The target is Cas2 from a Treponema species, a CRISPR-associated protein of the family that helps bacteria acquire new spacers. The site is a face of β-strands and the loops beside it.

Target sequence: MFVSIVLEPGSIDSARNIFNLLGHTGFKQIQKSCWENSSLSDADLTSLKKEMDRYTDYYDNIRIYQFPLEGKFVITELKEKKWRRLVLNSAQPKTGTSAGARRPVASKPAARPAAAPRQRPQR

Starting binder, a 66-residue minibinder: MKSREEEIKEFDEFIEELRKENPEVDDEVYFAFKRFVRKYYPEPMPFKQARKYAEIFVAILKKEKQ

Predicted complex (target, then binder):
Amino acid sequence: MFVSIVLEPGSIDSARNIFNLLGHTGFKQIQKSCWENSSLSDADLTSLKKEMDRYTDYYDNIRIYQFPLEGKFVITELKEKKWRRLVLNSAQPKTGTSAGARRPVASKPAARPAAAPRQRPQR
Amino acid sequence: MKSREEEIKEFDEFIEELRKENPEVDDEVYFAFKRFVRKYYPEPMPFKQARKYAEIFVAILKKEKQ
Repeated sequence: MFVSIVLEPGSIDSARNIFNLLGHTGFKQIQKSCWENSSLSDADLTSLKKEMDRYTDYYDNIRIYQFPLEGKFVITELKEKKWRRLVLNSAQPKTGTSAGARRPVASKPAARPAAAPRQRPQR
Repeated sequence: MKSREEEIKEFDEFIEELRKENPEVDDEVYFAFKRFVRKYYPEPMPFKQARKYAEIFVAILKKEKQ
């Protein structure tokens, strides 16, 4: 998957550790604070986030973008040593729709097994 | 039909317009979208789909900044 990482290191030590980690993981530095990897696996990303957590402190900010090859855009942010994750699906964008005549979406006829109602209508 | 270079140029212009209208979203997002599209265009990332993704995700990132 295509992954872009934007960094705001809070210290010289954090910057060195994270830059070395990204280089070793196969990321390419595109700009001073922007690194990209176009062939990162999910497992490698999971490991990368764990190692970033080891090398960061309260003053480091990291933002990770996973670009949508399969209609899924994932944004992960580390700020104040707290990880936040936002998962977006292009099949059902978040709009201010009041719902109206939207009966065929979540209760869509037979498009998905009803046993998993957690599924989004276009999953 | 349009050439690959013309479609990519149109996408780049679209992204610049989107960037100017939504300065709240980090510039790196827009530049990464352009590189992402160039890598996967037109297969599996056709211009219309890449444009749709850019609009949707910029709108969401804008809301996260508010």

The binder's second helix lies across the strands, and its third reaches toward the target's C-terminal region. Every structure here is computed, and every statement about binding comes from a prediction of the interface, with nothing measured. Substitutions are always in the binder, and the starting design is the first lead.

## Candidate 1

Glu43→Lys/Tyr53→Arg changes a loop residue with no lasting target contact and a third-helix tyrosine that touches target Pro68, Gly71 and Ser90, hydrogen bonding to the Gly71 backbone. The pair is predicted to weaken the interaction, so the current lead stays. No reliable pose emerges. Losing the ring's packing may matter in this setting, but so may the charge reversal.

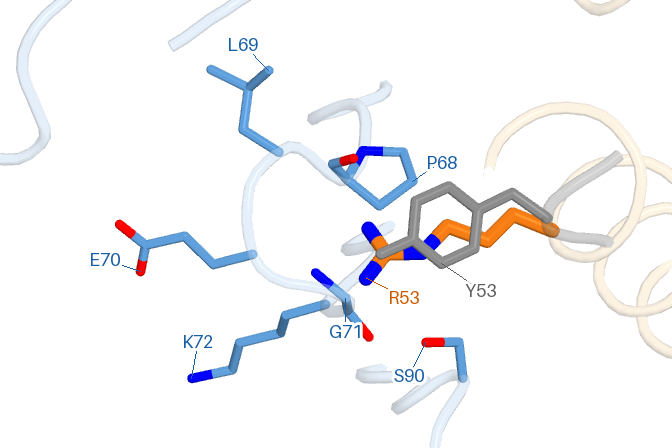
Tyr53→Arg overlaid on the earlier pose near target Pro68, Gly71 and Ser90, with the old side chain gray, the new one orange and target residues blue. Dashes in these pictures mark polar contacts in a single prediction; the discussion ignores those that don't recur across predictions.

## Candidate 2

Pro42→Gly/Tyr53→Arg replaces the same tyrosine, along with a loop proline that has no steady target contact. The predicted effect on binding is unfavorable, and the pair is dropped. Again the pose is uncertain. Arginine is common to both candidates, but each also alters the loop, which glycine could loosen.

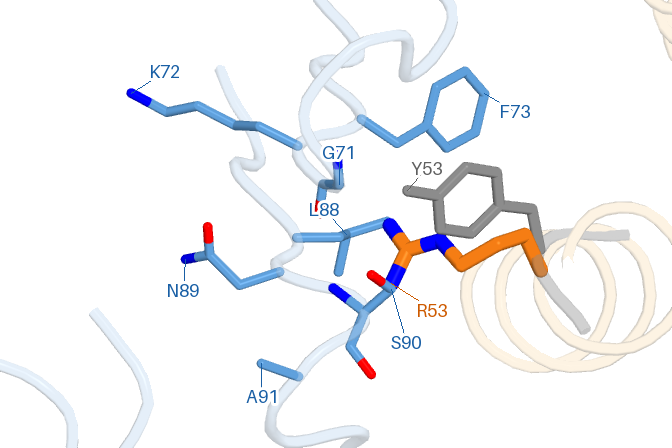
Tyr53→Arg overlaid on the earlier pose near target Gly71, Phe73 and Ser90.

## Candidate 3

In Ala32→Val/Glu64→Ala, the second-helix alanine rests against target Phe67, while the third-helix glutamate pairs with target Arg84 and touches Leu86. The combination is expected to benefit binding and becomes the current lead.

Val32 reaches target Ser4 and Tyr65 as well as Phe67, whereas Ala64 only grazes Leu86. The binder shifts: its Glu28 gains a salt bridge to target Arg63 and a hydrogen bond to Tyr65, while some packing on target Pro68 and Leu69 disappears. Valine plausibly fills space over the strands, though either substitution could drive the shift.

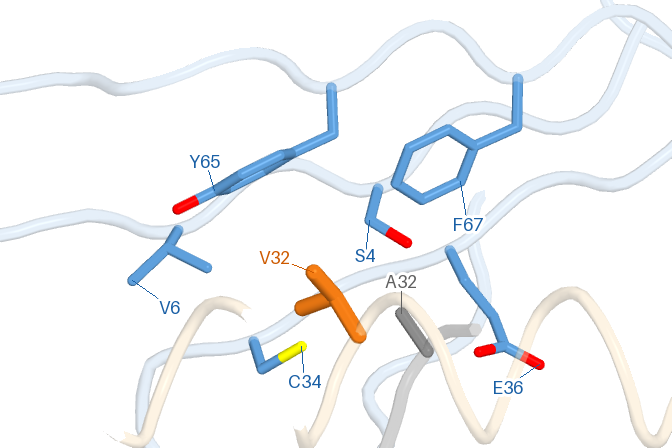
Ala32→Val beside target Ser4, Tyr65 and Phe67.

## Candidate 4

Glu28→Asp/Arg35→Gln/Ile60→Thr touches both interface helices. Binder Glu28 engages target Val6, Arg63 and Tyr65; binder Arg35 contacts target Ile30 and pairs with Glu36; binder Ile60 lies on target Leu88. The variant is predicted to be strongly affinity-lowering and is set aside. It cannot be placed with confidence. A shorter acid, a neutralized base and a smaller, polar side chain could each undo a contact.

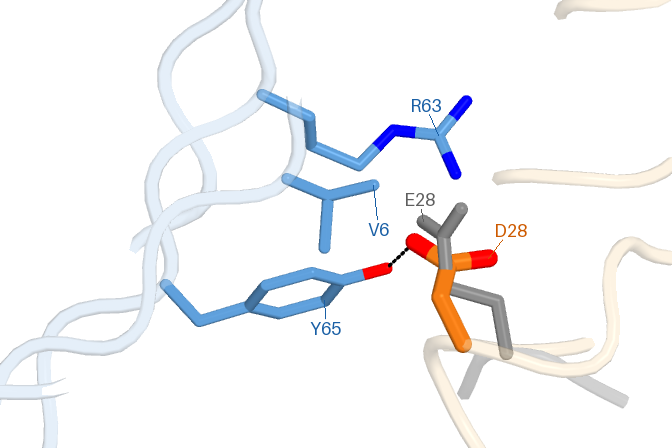
Glu28→Asp with target Val6, Arg63 and Tyr65.

## Candidate 5

Val32→Ile/Pro44→Gly enlarges the valine over target Ser4, Tyr65 and Phe67 and removes a loop proline now touching target Leu69. This variant is predicted to bind worse, and the current lead stands. Ile32 gains no new partners, Gly44 lets go of Leu69, and the pose shifts, separating binder Phe57 from target Tyr65. Crowding or a looser loop could be responsible.

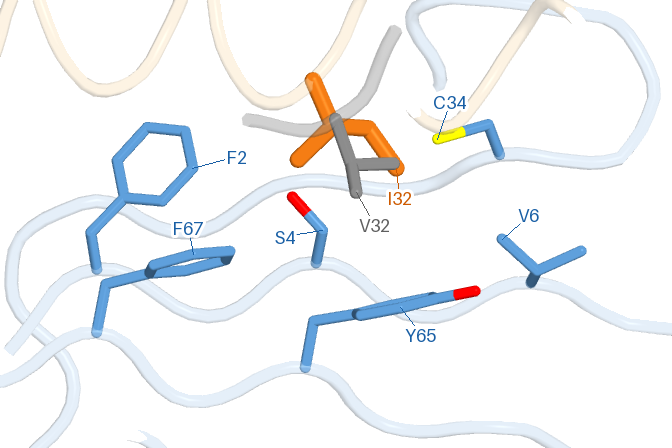
Val32→Ile among target Ser4, Tyr65 and Phe67.

## Candidate 6

Tyr53→Arg/Ile60→Leu/Leu61→Tyr changes three third-helix residues that now contact target Phe73, Leu88 and Ile75, respectively. Together they are predicted to strengthen the interaction, and all three carry forward.

Arg53 keeps Phe73 and hydrogen bonds to the target's Leu69 backbone. Leu60 adds target Asn89, and Tyr61 spans target Ile75 and Leu86 while hydrogen bonding to Arg63. Arginine suits exposed loop carbonyls, yet it also appears in candidates 1 and 2. Its value may depend on the shifted pose or its companions, or the earlier loop substitutions may have caused those losses.

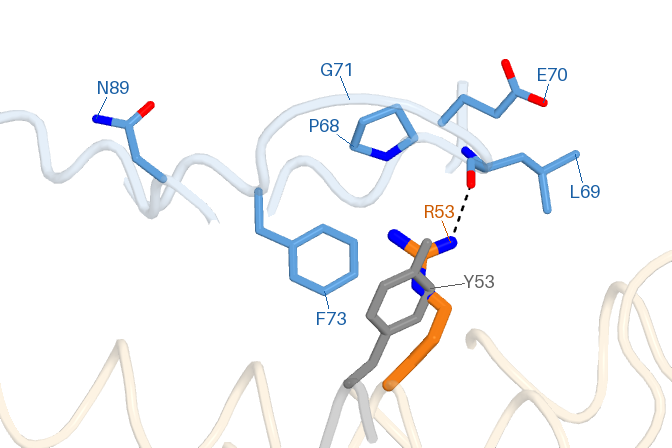
Tyr53→Arg beside target Pro68, Leu69 and Phe73.

## Candidate 7

Val32→Ala/Arg53→Asn shortens the residue over target Ser4, Tyr65 and Phe67 and the one reaching target Leu69 and Phe73. The computed effect on binding is strongly unfavorable, so neither is kept. The binder has no dependable placement. Alanine presumably covers less of the strands, and asparagine may fall short of the loop.

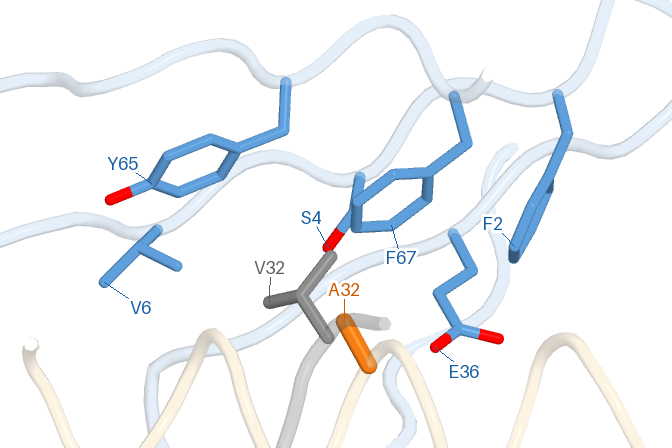
Val32→Ala with target Ser4, Tyr65 and Phe67.

## Candidate 8

Phe31→Tyr/Phe36→Val alters two second-helix rings. The first touches target Gln31, and the second sits among target Phe2, Phe67, Pro68 and Phe73. The pair is modelled as very detrimental to binding and is discarded. No clear pose appears. Valine seems too small for that aromatic cluster, although the added hydroxyl at binder position 31 may contribute.

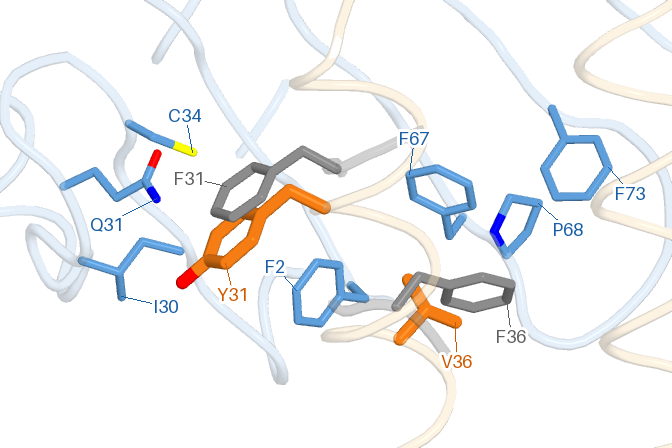
Phe36→Val and Phe31→Tyr with target Phe2, Gln31, Phe67 and Phe73.

## Candidate 9

Phe31→Lys/Phe36→Leu replaces the same rings, one by target Gln31 and one in the aromatic cluster. This variant is predicted to lower affinity sharply, leaving the current lead in place. Its pose is also unresolved. Even leucine may be a poor substitute for a flat ring, though the lysine confounds the comparison.

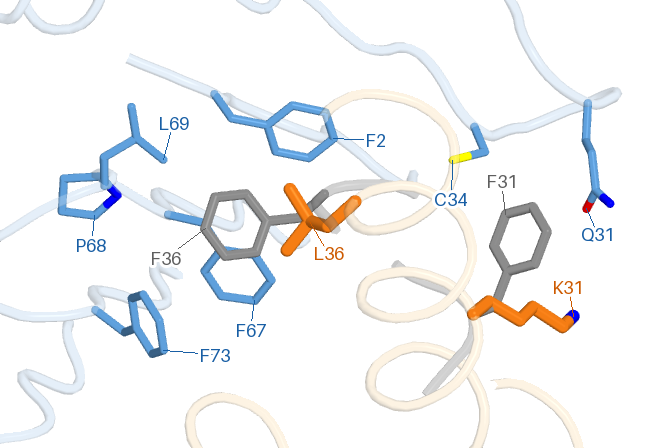
Phe36→Leu and Phe31→Lys overlaid on the earlier pose near target Phe2, Gln31 and Phe67.

## Candidate 10

Lys39→Ala/Tyr40→Ser trims the end of the second helix, where the lysine touches target Phe2 and Ser38 and the tyrosine touches target Phe2 and Leu69. The variant is expected to bind much worse and goes no further. No trustworthy complex results. Both replacements are short, so they likely uncover the target's Phe2.

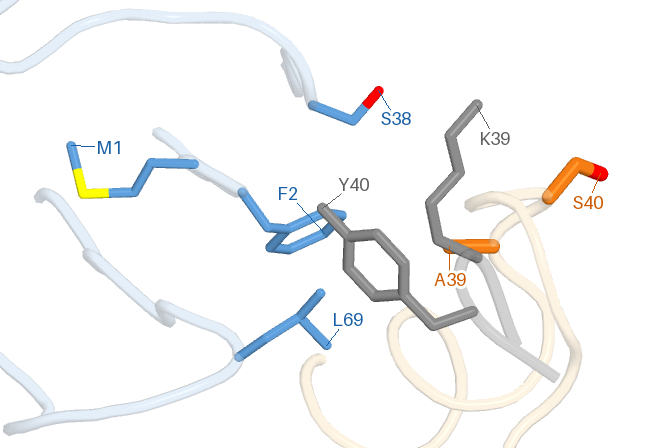
Tyr40→Ser and Lys39→Ala overlaid on the earlier pose near target Phe2, Ser38 and Leu69.

## Candidate 11

Val25→Leu/Lys65→Leu changes a loop valine without steady target contact and a third-helix lysine close to target Arg63. The prediction is a stronger interaction, making this the current lead. Neither leucine holds a contact with the target. Relief of repulsion between positive charges is a reasonable inference, but an effect on the binder's own fold is also possible.

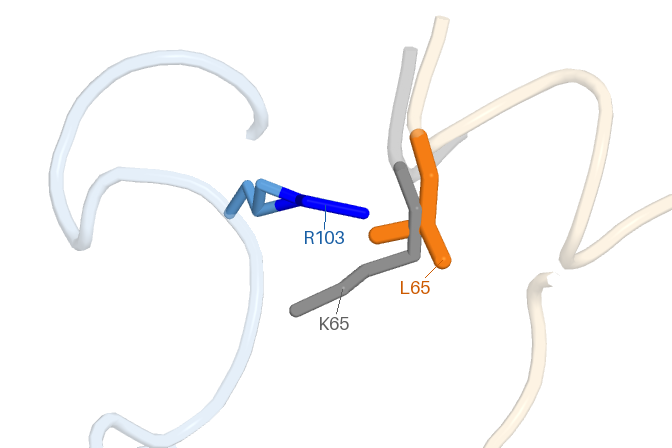
Lys65→Leu with target Arg103, the old binder overlaid on the new pose.

## Candidate 12

In Val29→Leu/Arg53→Gly, the second-helix valine touches target Tyr65. The arginine now hydrogen bonds to the backbone of target Pro68, Leu69 and Gly71 and lies against Leu69 and Phe73. The expected effect on binding is very unfavorable, and the pair is dropped.

Leu29 retains Tyr65, but Gly53 merely brushes Phe73, and binder Phe36 trades target Pro68 for Leu69. The lost hydrogen bonds look the likelier cause, and glycine may also weaken the helix.

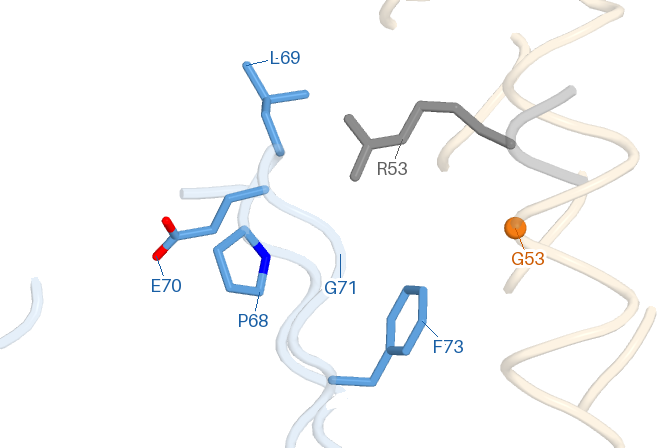
Arg53→Gly beside target Pro68, Leu69, Gly71 and Phe73.

## Candidate 13

Phe33→Gln/Leu65→Gly replaces a second-helix ring against target Phe67 and Phe73, plus a leucine with no regular target partner. It is predicted to be highly detrimental to binding and is not adopted. The placement is unreliable. A polar amide probably suits those rings poorly, and glycine could fray the third helix.

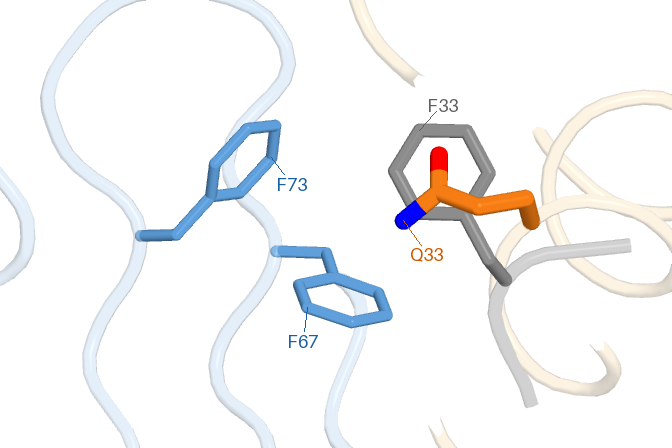
Phe33→Gln overlaid on the earlier pose near target Phe67 and Phe73.

## Candidate 14

Phe36→Leu/Arg53→Tyr/Phe57→Gln alters the ring in the aromatic cluster, the arginine at the target's loop, and a third-helix ring touching target Phe67, Phe73, Ile75 and Leu88. The modelled affinity falls steeply, so the current lead stays. No convincing pose remains. Tyrosine at binder position 53 is compatible with earlier leads, which puts more suspicion on the two lost phenylalanines.

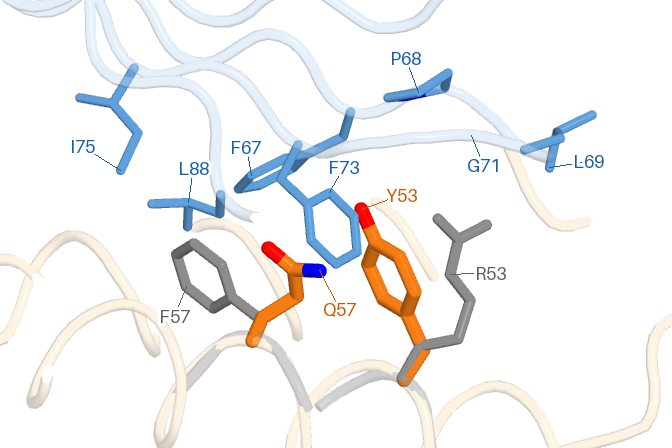
Arg53→Tyr and Phe57→Gln overlaid on the earlier pose near target Phe67, Leu69, Phe73 and Leu88.

## Candidate 15

Asp26→Tyr/Arg35→Gln replaces a loop aspartate paired with target Arg63 and the arginine that meets target Ile30 and Glu36. This variant is computed to bind far worse and is set aside. Its pose is undetermined. Arg35→Gln also appears in candidate 4, suggesting that its salt bridge matters, though it is never tested alone and the bulky tyrosine could interfere.

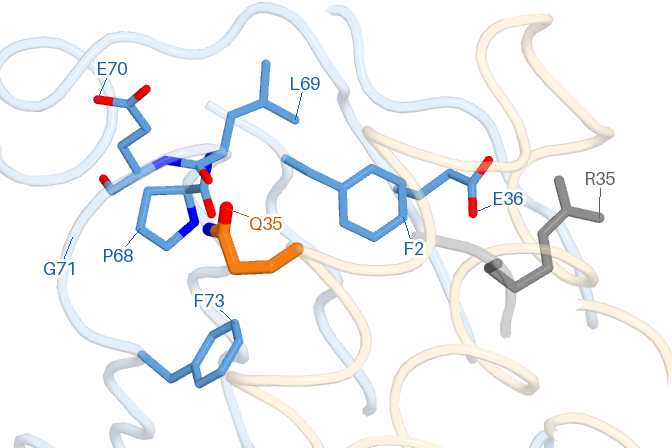
Arg35→Gln overlaid on the earlier pose with target Phe2 and Glu36.

## Candidate 16

Tyr61→His/Leu65→Val changes the ring covering target Ile75, Leu86 and Leu88 and the noncontacting leucine a turn later. The pair is predicted to weaken the interaction greatly and is not retained. The model cannot seat it with confidence. Histidine may be too polar for this patch, and valine favors a helix less than leucine does.

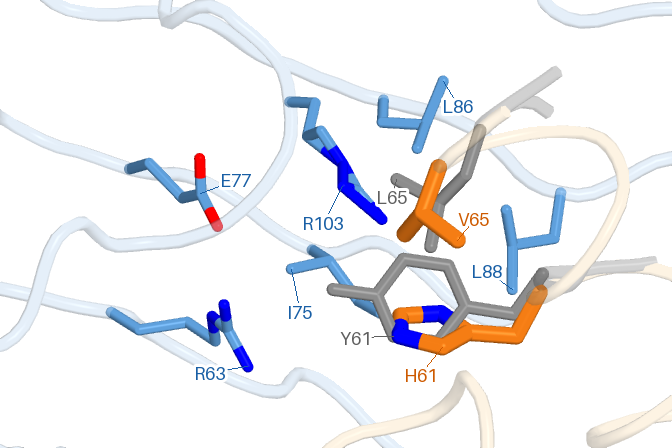
Tyr61→His and Leu65→Val overlaid on the earlier pose near target Ile75, Leu86 and Leu88.

## Candidate 17

Glu28→Trp/Val32→Trp/Ala64→Leu enlarges the glutamate at target Val6, Arg63 and Tyr65, the valine over target Ser4, Tyr65 and Phe67, and the alanine by target Leu86. The predicted effect on binding is severely unfavorable, and the current lead stands. No credible pose is found. Two tryptophans probably overfill the space against the strands, besides removing the acid that pairs with Arg63.

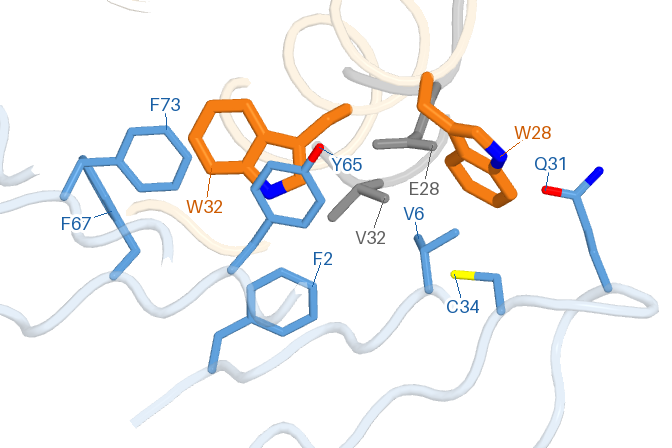
Glu28→Trp and Val32→Trp with target Val6, Tyr65 and Phe67.

## Candidate 18

Asp26→Ser/Phe36→Tyr changes the aspartate paired with target Arg63 and the ring among target Phe2, Phe67, Pro68 and Phe73. The combination is modelled as beneficial for binding and becomes the current lead.

Tyr36 keeps all three target phenylalanines and hydrogen bonds to the Pro68 backbone, while binder Phe31 gains target Cys34. Ser26 has no steady contact, so the aspartate's salt bridge appears dispensable here. The added hydroxyl is an attractive explanation, though the substitutions are not separated.

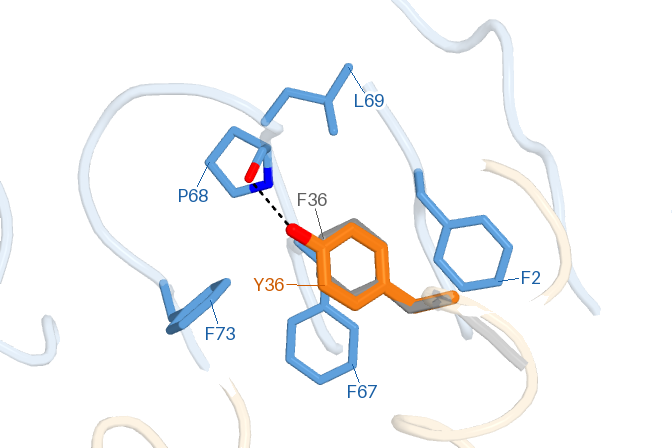
Phe36→Tyr among target Phe2, Phe67, Pro68 and Phe73.

## What the target wants

Candidate 18 is the best design overall, with a confidently modelled interface and far better predicted binding than the start. It carries Val25→Leu/Asp26→Ser/Ala32→Val/Phe36→Tyr/Tyr53→Arg/Ile60→Leu/Leu61→Tyr/Glu64→Ala/Lys65→Leu.

Final sequence: MKSREEEIKEFDEFIEELRKENPELSDEVYFVFKRYVRKYYPEPMPFKQARKRAEIFVALYKKALQ

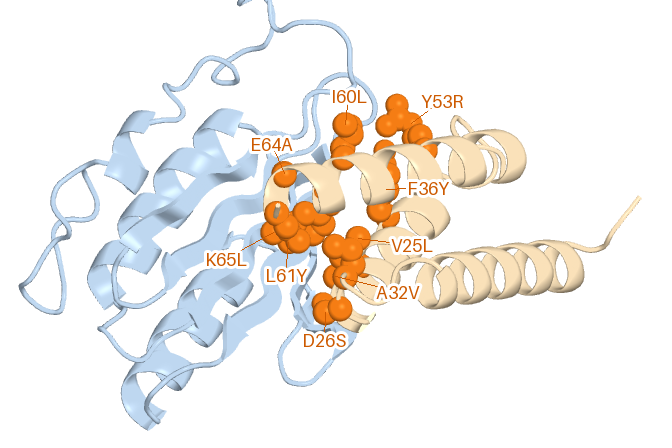
The final complex, with the target pale blue, the binder pale orange and side chains that differ from the start as orange spheres.

Because substitutions always come in groups, individual preferences are inferences. The predictions favor an aromatic center, with binder Phe33, Tyr36, Tyr40 and Phe57 collectively covering target Phe2, Phe67 and Phe73. Beside it, they favor a modest hydrophobic side chain, binder Val32, over the strands, and binder Leu60 and Tyr61 on the patch around target Ile75 and Leu88.

At the rim, the favored arrangement sets binder Glu28 against target Arg63 and Tyr65, and binder Arg35 against target Glu36. Binder Tyr36 and, in this pose, Arg53 donate hydrogen bonds to the backbone of the target's Pro68–Leu69 loop, while binder Lys39 helps cover target Phe2.

The predictions argue against small or polar replacements for the central rings, great bulk at binder positions 28 and 32, a positive charge at binder position 65 near target Arg63, and glycine in the third helix or the loop before it.